Interviewer: What is the target?

Designer: A PadR family transcriptional regulator from a Gemmatimonadota bacterium, possibly just one domain. The binder is a nanobody. Structures and binding outcomes here all come from computation, not measurement.

Interviewer: The target sequence is: MVTSSPSSGRGESRMPKESLGEFEALVLLAALRLGHEAYGLLIAEEIKAIAGRATARASVYVTLRRLEKKGLITTRHEKPEDAPNGKPRRFVQVEPEAVVLVGESRRALQRMWSGIEDVLGDA

The starting nanobody is: DVQLQESGGGLVQAGGSLRLSCAASGSISRFDLIGWWRQAPGKEREFVARILSSGKVLLADSVKGRFTISIDSAENTLALQMNRLKPEDTAVYYCFALNGNEYWGQGTQVTVSS

Modelled complex:
């Protein structure tokens, strides 16, 4: 006998507020490092420069949209008339909640890392 | 449209210094980012240093304390002062800039002998 129940049928995000995907964390960290200048192209370059990861511009934009939907960033669209090359930028500001989540993710990883440094080598 | 040209590379003994320059065909102030990447034989191109339009500097961990990146407004050039050079710094050094598009110079060879 199977009783019907709504399968979490709202279609909303299933991401817990307390966790970030790895690439989400990288995007947030890059935005924090760039400060008020952060926008998708620069975020992608910062990730490439520091983390050494090949990073498609499109992947960053998808991730920024997801983070904005979660309330973890806000964006401001540059007006076309203000854009230096006619290419308006979407500037990113990281919200305080996101800073907390990034910090918690780092600490959780540090705890899991503790005690196995020899197995992990000098990575 | 935009042209970047590196100069100042060469052969130097370990512990020595070199200064690289990158000349841009237009004002450097037009770029959101300008900087340096390098590529050693058989390796992928790696980040060295960059300056944002705000003046904010980033250096790769491997070069912090040894390299300095700067803009010479009078010459309209980007510079990389490289001190205490090591054989590991041997690479082709590329000037790189962004303003919505990516621009790369042709590269200048730096060889550090032990």

Where is the site?

Designer: Numbering sequentially along each chain, it covers a helical target surface, with Leu41 and Leu42 beside Glu45, Glu46 and Lys48, plus loops bearing Tyr39, Asn85 and Lys87. Changes are always in the binder; the partners we name are the target's.

Interviewer: We begin in CDR3 with leucine in place of Asn99, which makes a backbone hydrogen bond to Asn85. Does the variant hold on more tightly?

Designer: The predictions say yes, so it becomes the best design so far. Leucine only grazes Asn85, leaving the gain poorly explained, though the binder's Leu52 now packs against Leu42.

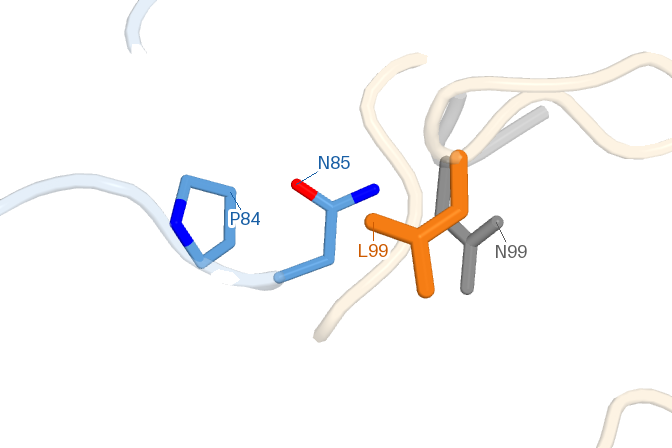
Leucine in place of Asn99 near Pro84 and Asn85, with the old side chain gray, the new one orange and target residues blue. Throughout, dashed lines are the polar contacts of just the one model drawn; the description keeps to bonds found in a majority of the models.

Interviewer: Next is serine in place of Gly100, which brushes Leu41, Arg57 and Asn85. I claim this binds about as well as the best design so far. True or false?

Designer: True, as modelled, so glycine stays. Serine rests against Lys87, apparently too modest a contact to matter.

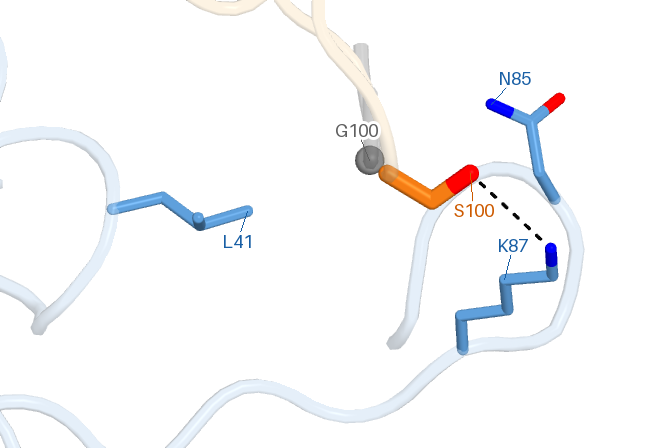
Serine in place of Gly100, near Leu41, Asn85 and Lys87.

Interviewer: Now asparagine in place of CDR2's Ser53, which skims Glu37, and aspartate in place of Asn101, which skims Leu41 and Arg57. What happens to affinity?

Designer: Predicted affinity falls, so neither is kept. Asp101 forms salt bridges with Arg57 and Lys87, but Asn53 finds no stable partner, and the binder's Leu52 and Ser54 lose Glu37. The CDR2 losses may outweigh the bridges.

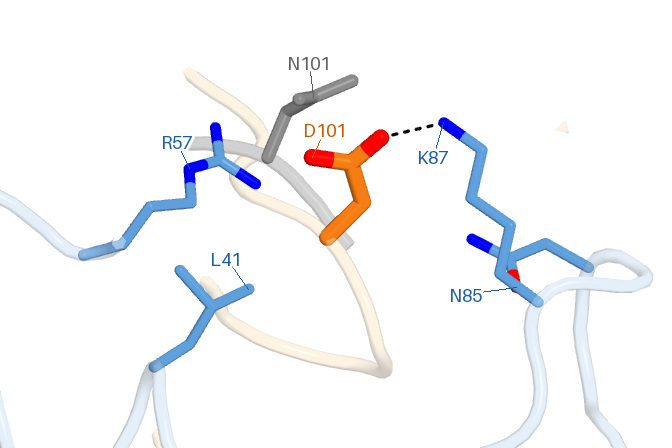
Aspartate in place of Asn101, near Leu41, Arg57, Asn85 and Lys87.

Interviewer: CDR3's Glu102 bridges to Lys48 while sitting near the like-charged Glu45. Does aspartate in its place tighten the grip?

Designer: Seemingly not; the modelled grip loosens, and glutamate stays. Aspartate, one carbon shorter, probably cannot reach Lys48, yet remains near Glu45.

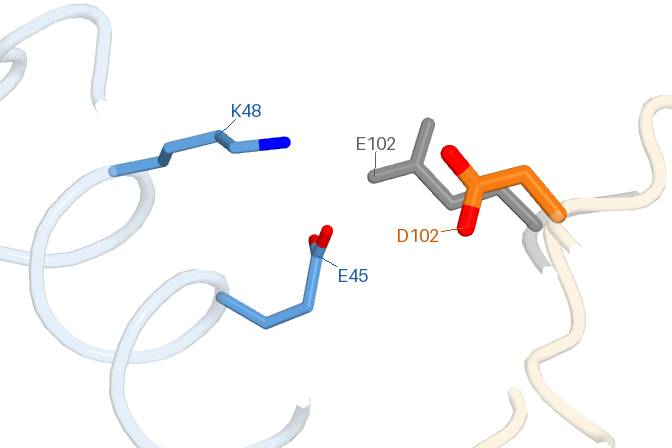
Aspartate in place of Glu102, near Glu45 and Lys48.

Interviewer: Take lysine in place of Ser54, which hydrogen-bonds to Glu37. Is it true that binding stays about equal?

Designer: False; it is predicted to be worse, so serine remains. Lysine bonds to His36 instead, and the binder's Leu52 loses Glu37 and Leu42. The long side chain may unsettle CDR2.

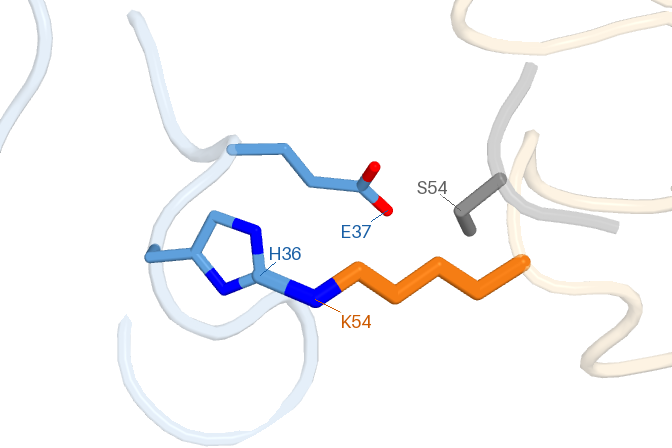
Lysine in place of Ser54, near His36 and Glu37.

Interviewer: This step puts glutamate in place of Leu52, isoleucine in place of Leu58 and aspartate in place of Glu102. Leu52 lies against Leu34, Glu37 and Leu42; Leu58 against Ile50; and Glu102 pairs with Lys48. What does that do to affinity?

Designer: Computed affinity drops sharply, and all three are discarded. No reliable pose emerges. Aspartate was already unfavorable alone, and a charge among the target's leucines plausibly adds to the damage.

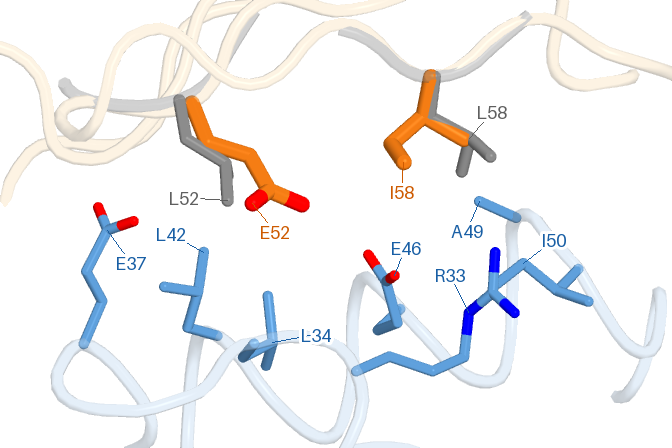
Glutamate in place of Leu52 and isoleucine in place of Leu58, laid onto the earlier pose near Leu34, Glu37, Leu42 and Ile50.

Interviewer: CDR2's Lys56 lightly touches the target's Arg33, Leu34, Gly35 and Glu37. Does leucine in its place hold on better?

Designer: No, the predicted hold is far weaker, so lysine stays. Leucine only grazes Arg33. Such faint contacts hardly explain the drop, though positive charge near Glu37 may matter.

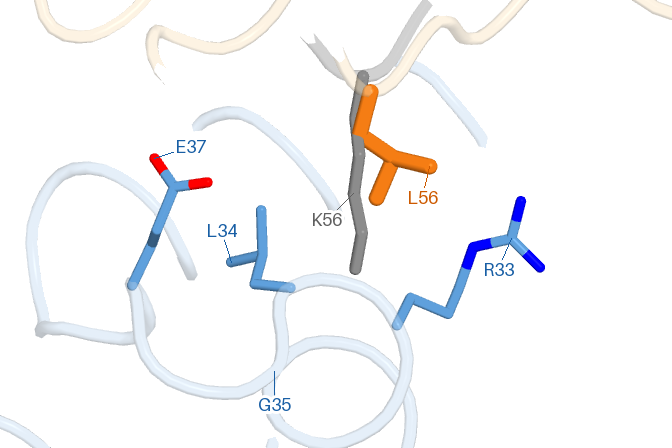
Leucine in place of Lys56, near Arg33, Leu34, Gly35 and Glu37.

Interviewer: Consider phenylalanine in place of CDR1's Leu33 and tyrosine in place of CDR3's Leu98. Both leucines meet Leu42, and Leu98 also meets Leu41 and Glu45. Binding is about equal: true or false?

Designer: False; it is computed to be much worse, and both are dropped. The pose is too uncertain to read. Aromatic rings may crowd this patch, but neither can be blamed individually.

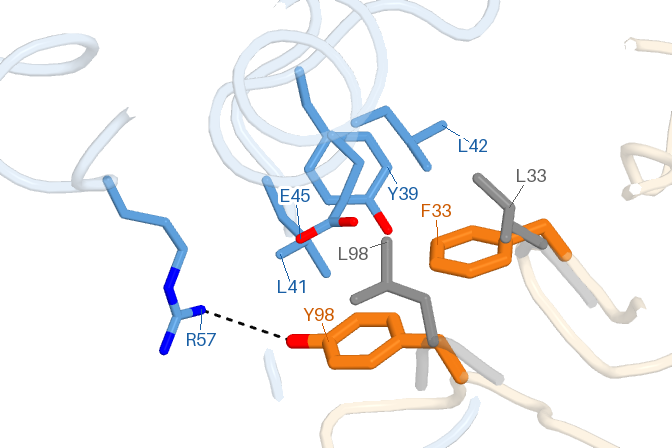
Phenylalanine in place of Leu33 and tyrosine in place of Leu98, near Tyr39, Leu41, Leu42 and Glu45.

Interviewer: What about arginine in place of Leu33 and isoleucine in place of Leu98, on that same patch, with aspartate in place of Leu58, against Ile50? How does affinity respond?

Designer: It is predicted to decline, so nothing carries forward. The arginine bridges to Glu45 and Ile98 adds Tyr39, but Asp58 scarcely reaches Ile50. The pose shifts and the binder's Leu52 loses its packing, which may cost more than the bridge provides.

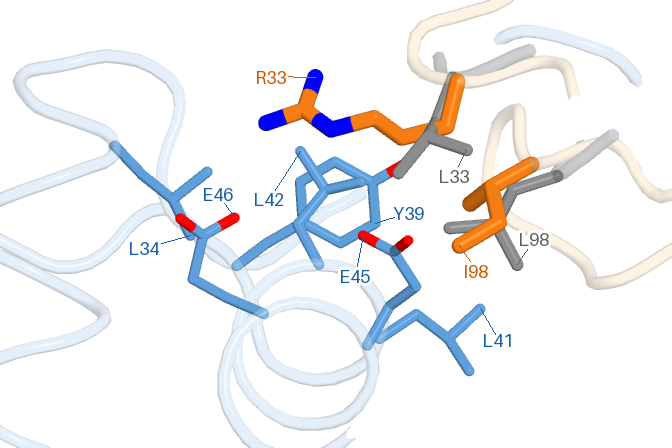
Arginine in place of Leu33 and isoleucine in place of Leu98, near Tyr39, Leu41, Leu42 and Glu45.

Interviewer: Now aspartate in place of both Ser54, bonded to Glu37, and Gly100, brushing Leu41, Arg57 and Asn85. Is the hold tighter?

Designer: Seemingly not; it slackens in the model, and we keep neither. Asp100 bridges to Lys87 and bonds to Asn85, but Asp54 has no lasting contact, perhaps because Glu37 repels it.

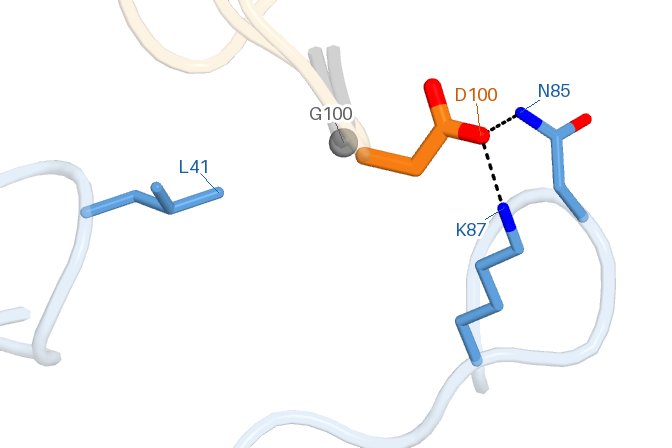
Aspartate in place of Gly100, near Leu41, Asn85 and Lys87.

Interviewer: Try serine in place of Leu52, which packs against Leu34, Glu37 and Leu42. My claim is roughly equal binding.

Designer: False; predicted binding is far worse, so leucine stays. Serine just skims Glu37. With the earlier glutamate variant, this suggests the position needs hydrophobic bulk.

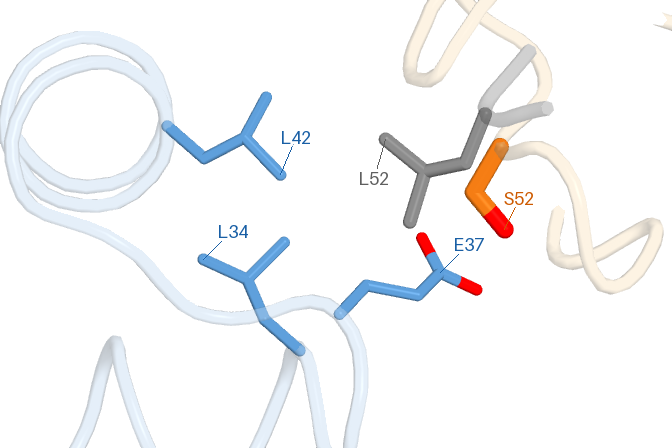
Serine in place of Leu52, near Leu34, Glu37 and Leu42.

Interviewer: Next come isoleucine in place of Leu98, against Leu41, Leu42 and Glu45, and serine in place of the lightly engaged Gly100. What do they do to affinity?

Designer: They raise predicted affinity, giving a new best design so far. Ile98 keeps the same partners, while Ser100 bonds through its backbone to Tyr39 and also to Lys87's backbone. Serine alone was neutral, so isoleucine or the pairing may seat CDR3 better. The binder's Leu52 and Ser54 lose Glu37 here too, so those contacts look dispensable.

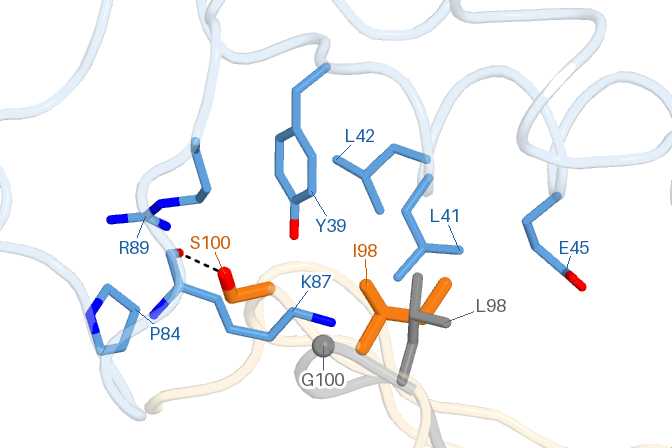
Isoleucine in place of Leu98 and serine in place of Gly100, near Tyr39, Leu41, Leu42, Glu45 and Lys87.

Interviewer: From there, take leucine in place of CDR1's Phe31, which has no consistent partner; alanine in place of Leu58, against Ile50; and aspartate in place of Asn101, now bonded to Lys87. Does this grip more firmly?

Designer: Yes, by prediction, and all three join the best design so far. Leu31 remains unengaged, Ala58 makes only faint contact, and Asp101 bridges to Arg57 and Lys87. Those bridges are a plausible cause, but they also appeared in an earlier, weaker variant, and no step isolates them.

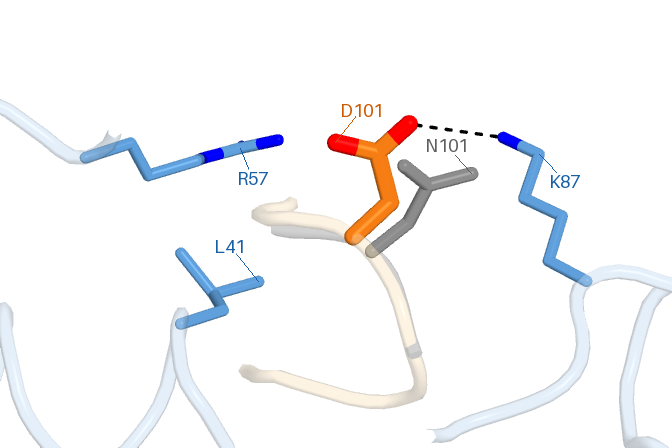
Aspartate in place of Asn101, near Leu41, Arg57 and Lys87.

Interviewer: Phe96, in CDR3, leans on Glu45. With arginine in its place, binding is about equal. True or false?

Designer: False; modelled binding is worse, so phenylalanine stays. Arginine bridges to Glu45 but approaches the positive Lys48, and the binder's framework Trp37 loses both residues. That disruption probably outweighs the bridge.

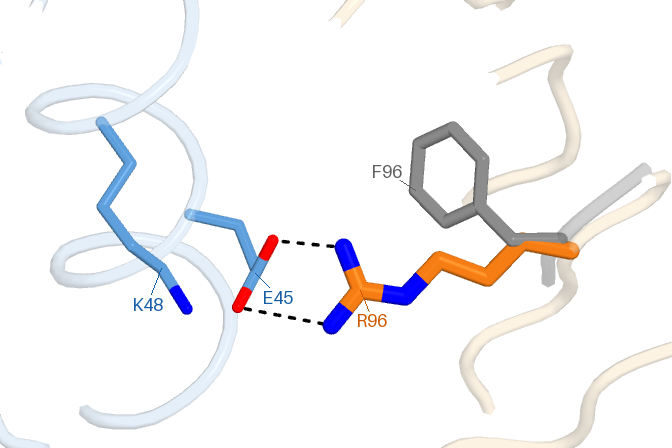
Arginine in place of Phe96, near Glu45 and Lys48.

Interviewer: Now lysine in place of Ser53, currently without a stable partner, and glycine in place of Ser100, which engages Tyr39 and Lys87. What happens to affinity?

Designer: Nothing meaningful; predicted affinity holds steady, and neither is adopted. Lys53 bridges to Glu37 but nears Arg89, while glycine keeps Tyr39 and loses Lys87. Gains and losses may cancel.

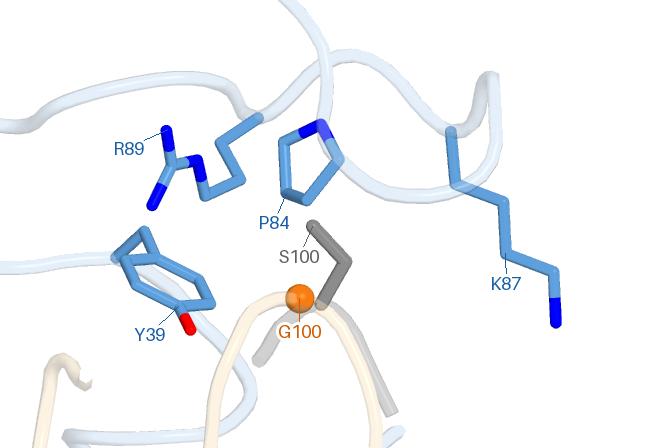
Glycine in place of Ser100, near Tyr39, Pro84, Lys87 and Arg89.

Interviewer: Take leucine in place of CDR1's Asp32, tryptophan in place of Ser100 and threonine in place of Asp101. Asp32 engages Tyr39, Leu42 and Arg89; Ser100, Tyr39 and Lys87; and Asp101, Arg57 and Lys87. Is the hold stronger?

Designer: No, it is computed to be far weaker, so all are rejected. There is no trustworthy pose. Removing both acidic partners for the target's positive residues could explain it, as could tryptophan's bulk.

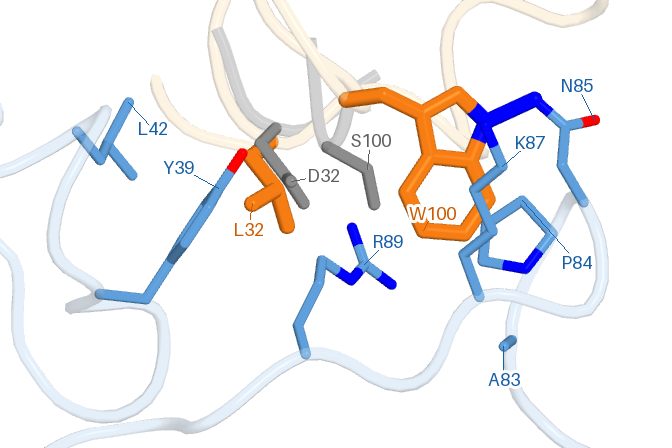
Leucine in place of Asp32 and tryptophan in place of Ser100, near Tyr39, Leu42, Lys87 and Arg89.

Interviewer: Which design comes out best overall?

Designer: The one carrying Leu31, Ala58, Ile98, Leu99, Ser100 and Asp101. It has a confidently modelled interface and is predicted to bind far better than the start: DVQLQESGGGLVQAGGSLRLSCAASGSISRLDLIGWWRQAPGKEREFVARILSSGKVALADSVKGRFTISIDSAENTLALQMNRLKPEDTAVYYCFAILSDEYWGQGTQVTVSS

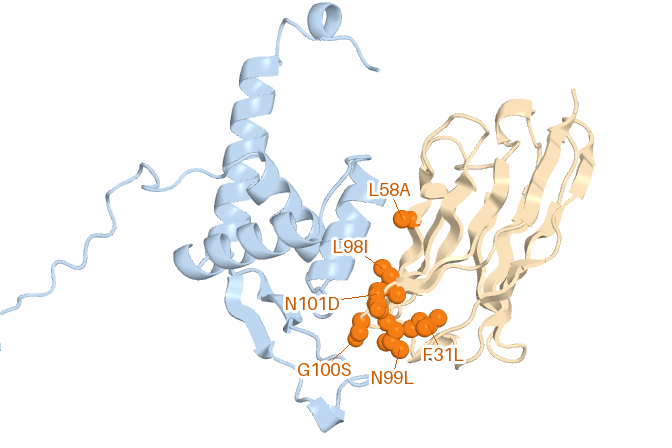
The whole final complex, with the target pale blue, the binder pale orange and side chains differing from the start as orange spheres.

Interviewer: So what does this target want from a binder?

Designer: The predictions favor an aliphatic center: the binder's Leu33 and Ile98 on the target's Leu41 and Leu42 patch, and Leu52 on Leu34. The binder's Trp37, Phe47 and Phe96 cover the helix from Glu45 to Ile50.

Around that, they favor matched charges: the binder's Asp32 with Arg89, Arg50 with Glu46, Asp101 with Arg57 and Lys87, and Glu102, at full length, with Lys48. They also favor keeping the binder's Lys56, Ser54 and Leu99, with a small residue at 100.

They weigh against small or polar residues at binder position 52 and, less certainly, aromatic rings at 33 and 98 together. Above all, they discourage gaining a salt bridge at the expense of neighboring packing.